Scientist: The target is the probable cyclic pyranopterin monophosphate synthase of Archaeoglobus fulgidus. Its site spans a largely hydrophobic helical surface and the neighbouring strands and loops, with several lysines among them.

The target sequence is: MELTHIEDGKVRMVDVSHKDDVDRIAVAEGYIRLRSSTIEAIINKEVAKGNVIAAANIAGVMAVKKTPELIPMCHPIPITSVKFDFDIESVGIRVKCTVKSKGKTGVEMEALTGVSVALLTIWDMVKSLEKDERGNYPKTLIEVIRVVEKVKGGKE

The starting minibinder, 77 residues long, is: GMTDEEALREARELLEALEEGKERREDPNHVSAEEIDYLERLYKIMQRFAASRSKESKRRFNALQKKYGIEVLNLDV

Predicted complex (target, then binder):
Amino acid sequence: MELTHIEDGKVRMVDVSHKDDVDRIAVAEGYIRLRSSTIEAIINKEVAKGNVIAAANIAGVMAVKKTPELIPMCHPIPITSVKFDFDIESVGIRVKCTVKSKGKTGVEMEALTGVSVALLTIWDMVKSLEKDERGNYPKTLIEVIRVVEKVKGGKE
Amino acid sequence: GMTDEEALREARELLEALEEGKERREDPNHVSAEEIDYLERLYKIMQRFAASRSKESKRRFNALQKKYGIEVLNLDV
Repeated sequence: MELTHIEDGKVRMVDVSHKDDVDRIAVAEGYIRLRSSTIEAIINKEVAKGNVIAAANIAGVMAVKKTPELIPMCHPIPITSVKFDFDIESVGIRVKCTVKSKGKTGVEMEALTGVSVALLTIWDMVKSLEKDERGNYPKTLIEVIRVVEKVKGGKE
Repeated sequence: GMTDEEALREARELLEALEEGKERREDPNHVSAEEIDYLERLYKIMQRFAASRSKESKRRFNALQKKYGIEVLNLDV
């Protein structure tokens, strides 16, 4: 029989883990290569499906929130902020996702998921411009999805 | 059960709330936990209209996006 401190109805063990909730930040990034003509279409707002960056941004935020539904070993985490940065380059777009939470686990999987879905959304928004005559994607690729930074530091 | 008119009304309210939050932010690129909830609800409405057979409802949703400067998807394609 295991000894616990019990007083009428509630069993509580001393749990010091609640005292160690800290601010956690993770930054992930990735890149999608696109035709230069597709980049020009994005800049000039000529993509028929709509605003590519805005669509990628909102889809990425939703992916961050839905990470525990997609990655089996990730538990729900109280996300306090999400930030996306898009750097439009001559032959591609660099996407960076910064996720903040206060808790006991890091948020790098959330940042990675956000970047991944943002990149897929860019691809889907511009795919008619990227296909060749056979319907293949000879120049489109997503590359180097990685964790850029993790910060564990509790100020207040 | 939500009708197209109810969905458009909710979308307008969510877009107004997001615009007000944007004006209060010190960093315009950060989305708070409350704003993430608003975006999720808006995203579900957007998916509803993307699947809709009503061209008129799609055009009305596009007009709301444009009015609030978000312009995420052009549902007329």

Colleague: Every structure and outcome here comes from a computer model's assessment of the interface, with nothing measured in a lab.

Scientist: What does V31L/R53K do to the starting design?

Colleague: Binder Val31, in a loop, forms a backbone hydrogen bond with target Val82, while loop residue Arg53 has no lasting target contact. Predicted binding is essentially unchanged. Leu31 keeps the bond, and binder Ile36 gains contact with Val82. The start remains the running best, which changes only when a candidate ranks higher.

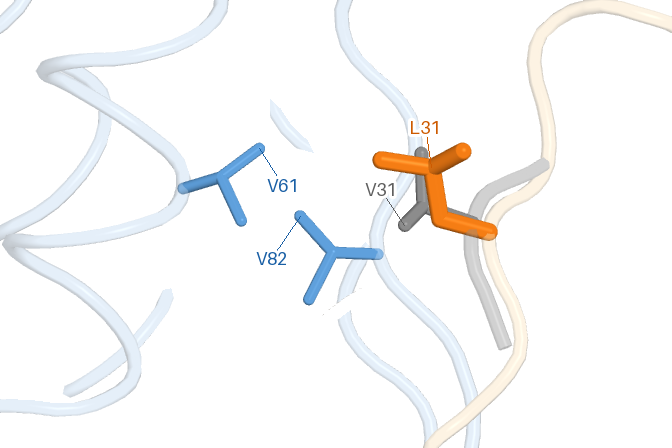
V31L is shown near target Val61 and Val82, with the old side chain gray, the new one orange and target residues blue. Only one of the repeated predictions is pictured each time, with dashes for its possible hydrogen bonds; a bond that most other predictions lack is treated as absent in the text.

Scientist: And V31L alone?

Colleague: This replaces the same backbone-bonded valine, and the candidate ranks about level. Leucine now reaches target Val61, and binder Ile36 again meets target Val82. The hydrogen bond survives, probably because it needs no particular side chain.

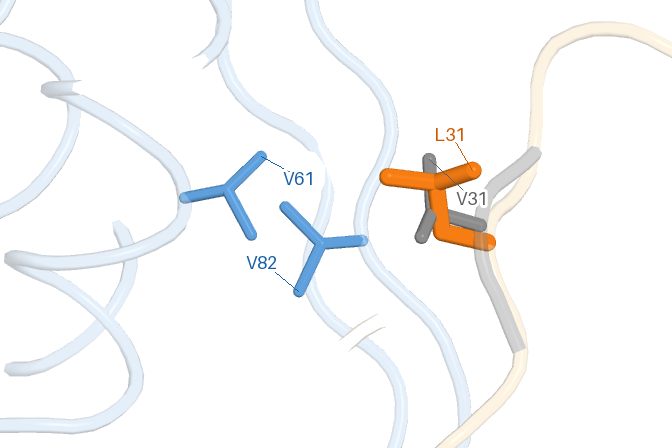
V31L is shown beside target Val61 and Val82.

Scientist: What about N29L/E71D?

Colleague: Both are binder loop positions: Asn29 rests against target Lys83, and Glu71 grazes target Asn51. The pair is predicted to bind worse, with no reliable placement on the target. Leucine may be a poor neighbour for a charged lysine, but either mutation could be responsible.

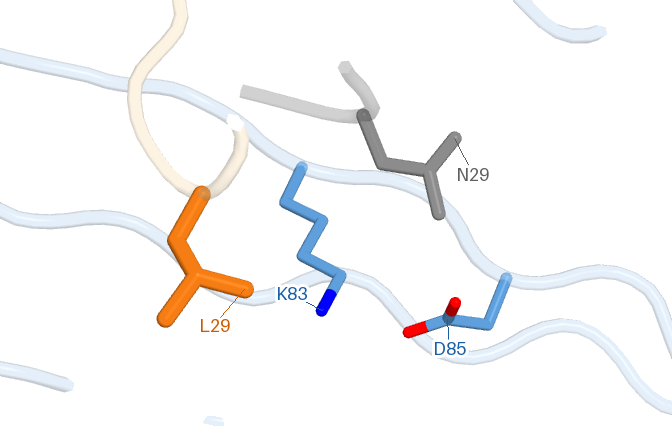
N29L is overlaid on the earlier pose, near target Lys83 and Asp85.

Scientist: How does L73R fare?

Colleague: Leu73, in the binder's tail loop, lies against target Met125. This candidate ranks lower, and its position is uncertain. Arginine plausibly spoils a hydrophobic contact while bringing positive charge near target Lys49.

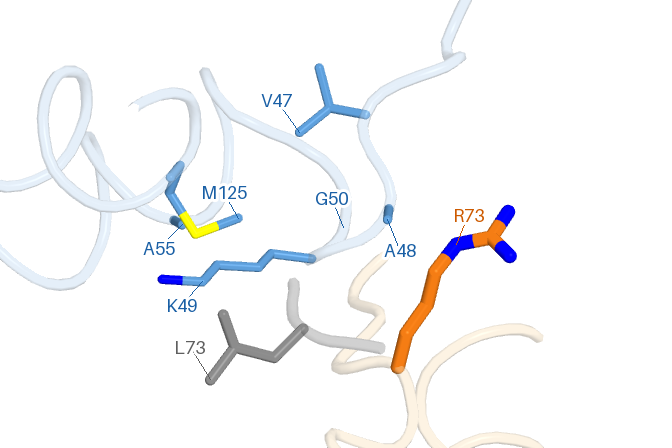
L73R is overlaid on the earlier pose, near target Lys49, Ala55 and Met125.

Scientist: What happens with E40Q?

Colleague: Glu40, on the binder's second helix, touches target Met62 and Lys65 and forms salt bridges with Lys65 and Lys66. Predicted binding is reduced, and the new contacts cannot be read reliably. Glutamine is similar in size but neutral, so lost attraction to the lysines is the likely cause.

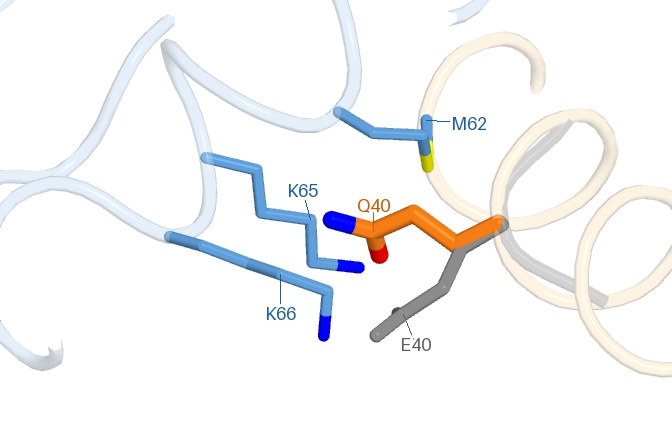
E40Q is overlaid on the earlier pose, beside target Met62, Lys65 and Lys66.

Scientist: And Y38F/N62Q?

Colleague: Tyr38 and Asn62, on the binder's second and third helices, make no persistent contact with the target. The ranking stays about the same. Their replacements make none either, which probably explains why these conservative changes are tolerated.

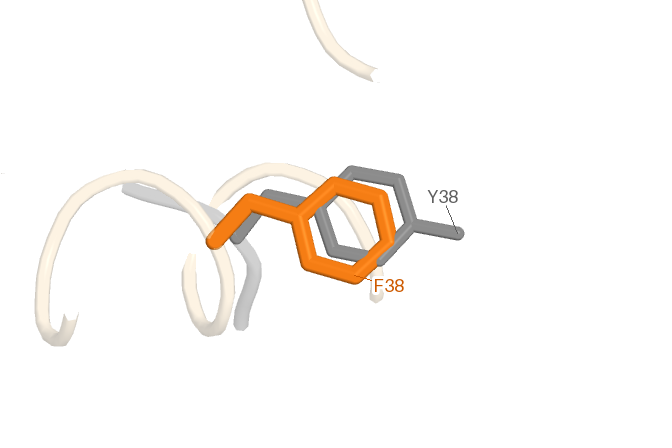
Y38F is shown with no target residue close enough to draw.

Scientist: What comes of N29Q/I36W?

Colleague: Binder Asn29 touches target Lys83, and Ile36, on the second helix, nestles against target Val61 and Lys65. The candidate is predicted to bind worse and has no dependable pose. Tryptophan may be too bulky for that space, though its effect cannot be separated from the glutamine's.

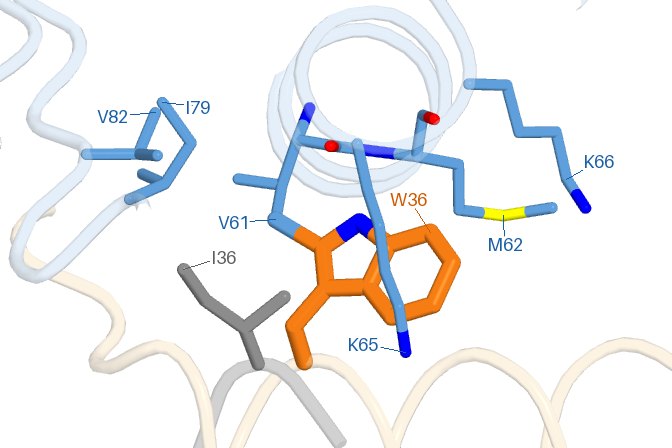
I36W is shown among target Val61, Met62, Lys65 and Val82.

Scientist: What about V31M/V72M?

Colleague: Binder Val31 has its backbone bond to target Val82. Val72, in the tail, bonds likewise to target Asn51 and touches Ala54 and Ala55. Predicted binding is about the same. Both bonds persist, with Met72 trading the alanines for target Ile58. Binder His30 also gains a hydrogen bond to target Ser81, and binder Ile36 meets Val82. These backbone links seem to tolerate different hydrophobic side chains.

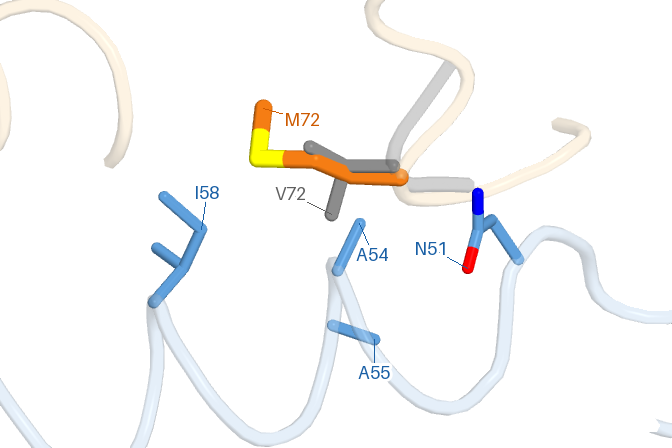
V72M is shown with target Asn51, Ala54, Ala55 and Ile58.

Scientist: How does D27E do?

Colleague: Asp27, in a binder loop, forms a salt bridge with target Lys83. The candidate ranks higher and becomes the running best. Glu27 pairs with target Lys100 instead, and binder Ile36 contacts target Val82. That contact also appears in candidates with unchanged rankings, so the longer acid's reach is the likelier explanation.

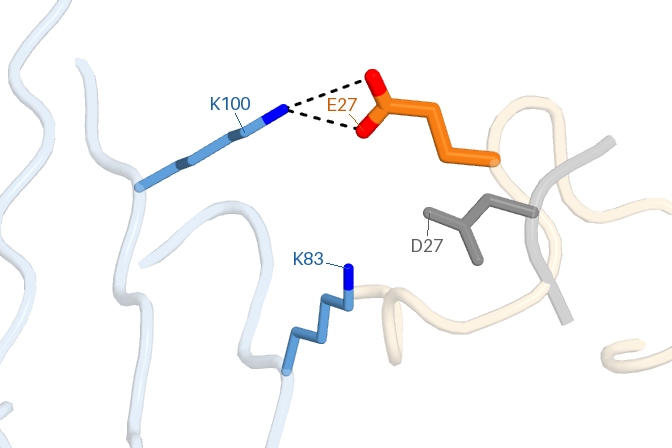
D27E is shown with target Lys83 and Lys100.

Scientist: With D27E carried forward, what does N74Q do?

Colleague: Asn74, in the binder's tail, hydrogen-bonds to the backbone of target Ala48, and its own backbone bonds to that of target Lys49. Predicted binding is sharply reduced, leaving no trustworthy pose. Glutamine carries the same amide one carbon farther out, suggesting that this loop needs precise geometry.

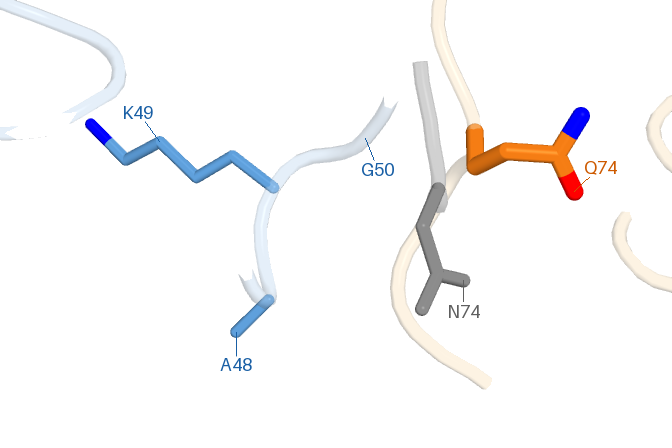
N74Q is shown beside target Ala48, Lys49 and Gly50.

Scientist: And Y43R/M46F?

Colleague: Both sit on the binder's second helix, where Tyr43 leans on target Met62 and Met46 has no stable target contact. The pair ranks far lower, and its placement is unresolved. Putting a charge where an aromatic ring covers hydrophobic surface could be costly, although Phe46 may contribute.

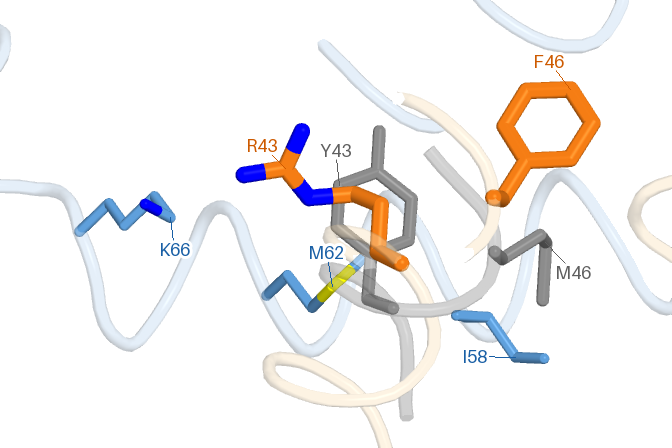
Y43R/M46F is shown with target Ile58, Met62 and Lys66.

Scientist: What happens with H30E/I70F?

Colleague: In the running best, binder loop residue His30 hydrogen-bonds to target Ser81 and touches Lys83 and Lys100. Binder Ile70, in the tail, just brushes target Ala54. This candidate is predicted to bind far better, and both mutations carry forward.

Glu30 keeps the Ser81 bond, lies against Ser81 and Lys83, and forms a salt bridge with Lys100, which binder Glu27 gives up. Phe70 only skims target Ile58. Binder Val31 gains contact with target Val61 and Val82, while binder Ile36 loses target Lys65. An acid beside the lysines looks like the main benefit, but neither mutation is tested alone.

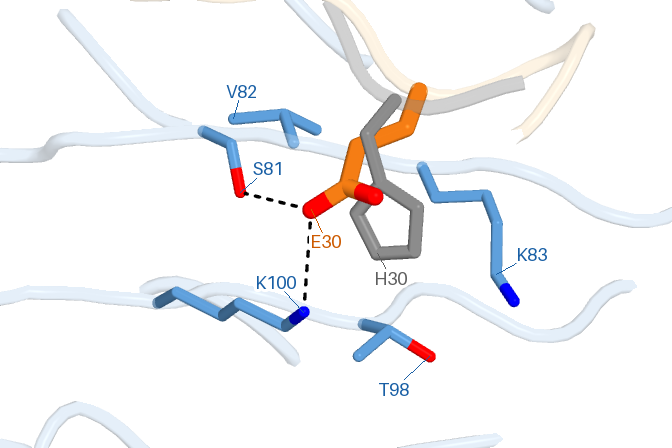
H30E is shown with target Ser81, Lys83 and Lys100.

Scientist: What about L39V?

Colleague: Leu39, on the binder's second helix, sits against target Ile58. The candidate ranks lower. Valine still touches Ile58, binder Phe70 settles against it too, and binder Ile36 regains target Lys65. The contacts don't explain the drop, though the smaller side chain may fill the space less well.

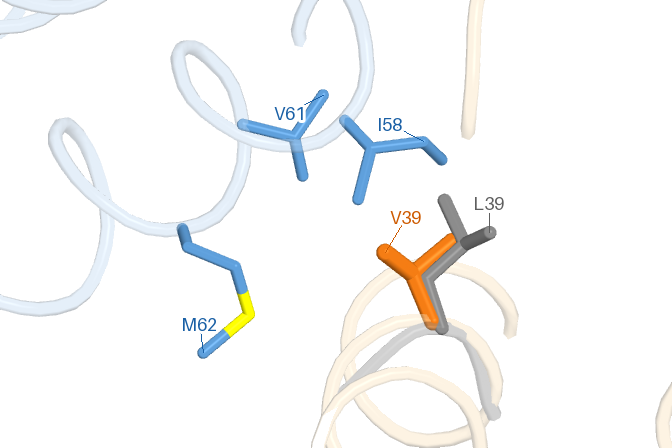
L39V is shown with target Ile58, Val61 and Met62.

Scientist: And Y38E?

Colleague: Binder Tyr38 still has no regular partner on the target. Predicted binding is effectively unchanged. Glutamate finds none either, suggesting that extra negative charge does little without a lysine in reach.

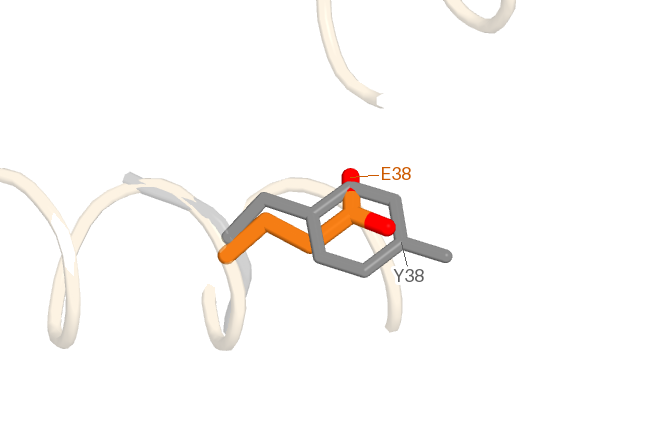
Y38E is shown with no target residue within drawing range.

Scientist: How does I36W/N74I fare?

Colleague: Binder Ile36 now touches target Val61 and Val82, and binder Asn74 bonds to the target backbone at Ala48 and Lys49. The candidate is predicted to bind far worse, with no clear docking position. Tryptophan may crowd its neighbours, and isoleucine cannot form a side-chain hydrogen bond. Both ideas fit the earlier candidates, but their shares are unknown.

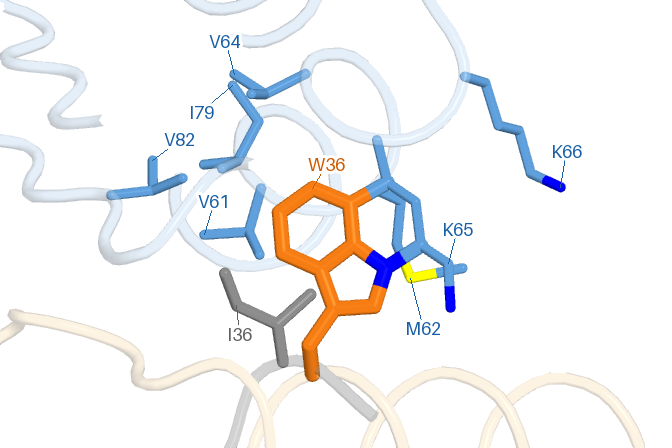
I36W is shown among target Val61, Val64, Lys65 and Val82.

Scientist: What does L73W do?

Colleague: Binder Leu73 still contacts target Met125. The candidate ranks about level and is not kept. Tryptophan lies against target Ile58 instead, as do binder Phe70 and Val72, while binder Tyr43 loses Ile58 and binder Val31 loses its packing against target Val82. Given the arginine result, this position seems to accept bulk more readily than positive charge.

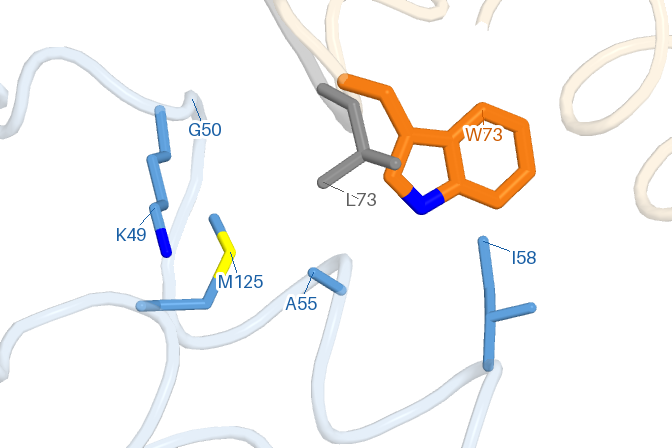
L73W is shown with target Ala55, Ile58 and Met125.

Scientist: What about N29I/Y43I?

Colleague: Binder Asn29 touches target Lys83, and binder Tyr43 now covers target Ile58 and Met62. Predicted binding falls steeply, and no reliable arrangement emerges. Isoleucine may lack the ring's reach or be ill-suited beside the lysine. Neither position is changed alone, so the cause stays open.

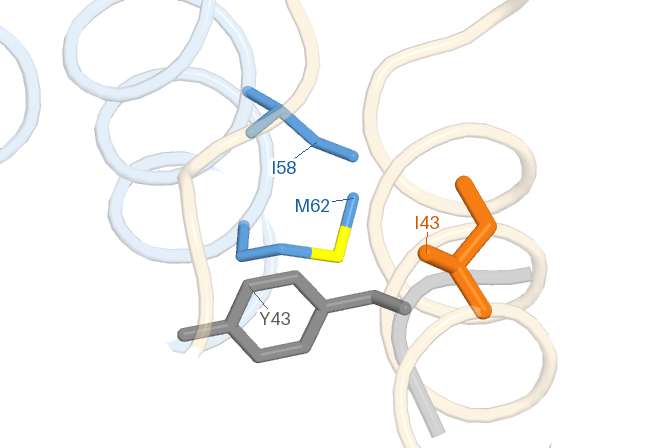
Y43I is overlaid on the earlier pose, beside target Ile58 and Met62.

Scientist: And G21A/K44P?

Colleague: Gly21 and Lys44, on the binder's first and second helices, have no sustained target contact. Predicted binding is improved, making this the running best. Neither new residue engages the target. Binder Ile36 regains target Lys65, and binder Phe70 settles onto target Ile58. Meanwhile, binder Val31 and Ile36 lose packing against target Val82, and binder Glu40 loses its Lys65 salt bridge.

These shifts don't clearly explain the gain. Alanine generally favors helices and proline tends to bend them, so either might adjust the binder's shape.

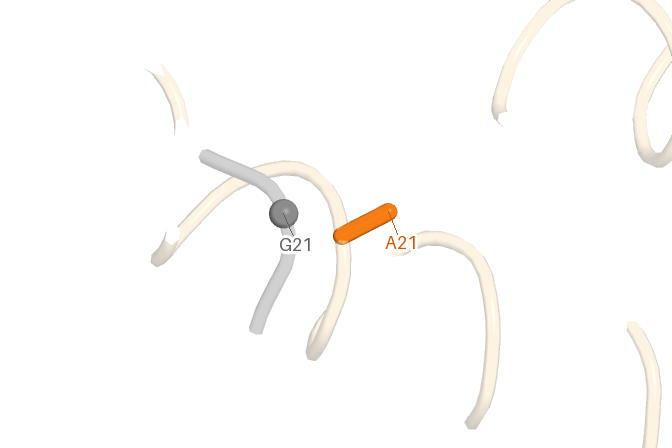
G21A is shown with no target residue near enough to include.

Scientist: What happens with E30D/L73V?

Colleague: Binder Glu30 engages target Ser81, Lys83 and Lys100, and binder Leu73 meets target Met125. The pair ranks lower. Asp30 keeps only the Lys100 salt bridge, while Val73 loses Met125 and merely grazes target Lys49, Gly50 and Ala55. Both side chains are shorter, so lost reach at either could be the cause.

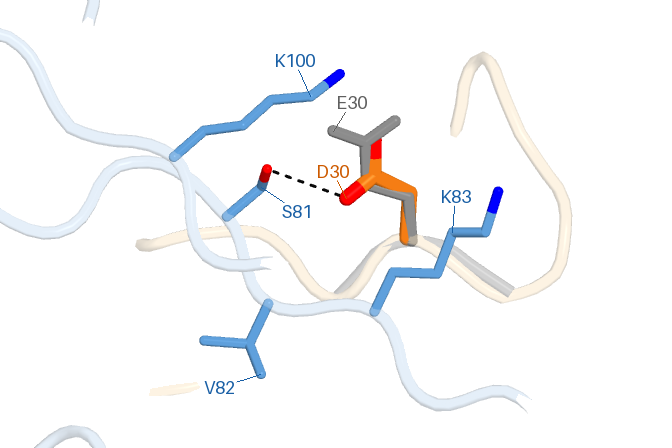
E30D is shown with target Ser81, Lys83 and Lys100.

Scientist: Which design is best overall?

Colleague: The one carrying G21A/D27E/H30E/K44P/I70F. It is predicted to bind far better than the start, with a confidently modelled interface.

Its sequence is: GMTDEEALREARELLEALEEAKERREEPNEVSAEEIDYLERLYPIMQRFAASRSKESKRRFNALQKKYGFEVLNLDV

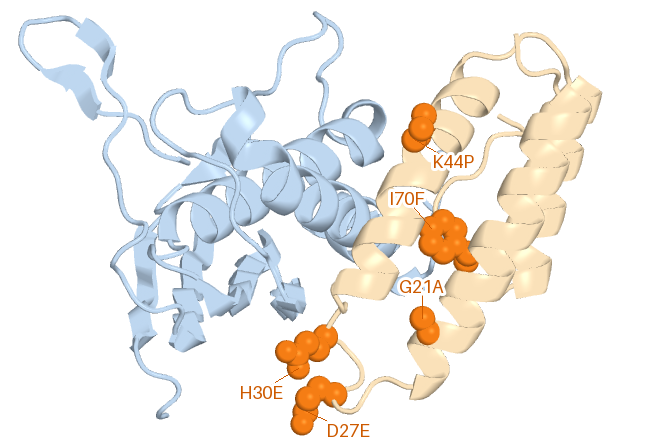
The final complex is shown with the target pale blue, the binder pale orange and side chains that differ from the start as orange spheres.

Scientist: So what does this target want from a binder?

Colleague: The predictions favor a hydrophobic centre with hydrogen bonds on either side. Binder Ile36, Leu39, Tyr43 and Phe70 cover target Ile58, Val61 and Met62. On one side, binder Val31 and Ala33 bond through their backbones to target Val82 and Thr80. On the other, binder Val72 and Asn74 hold the target loop at Ala48, Lys49 and Asn51. Asparagine is strongly preferred to glutamine at binder position 74, and a sizeable hydrophobic residue suits 73.

They also favor acids within reach of the target's lysines: glutamate at binder positions 27 and 40 and, on evidence from paired mutations, 30. Of these, only Glu30 retains a salt bridge in the final model.

In the binder, the predictions argue against shortening Leu39, neutralizing Glu40, lengthening Asn74 or putting arginine at 73. Less certainly, because the mutations come in pairs, they disfavor tryptophan at 36, replacing Asn29 or Tyr43, and shortening Glu30 or Leu73.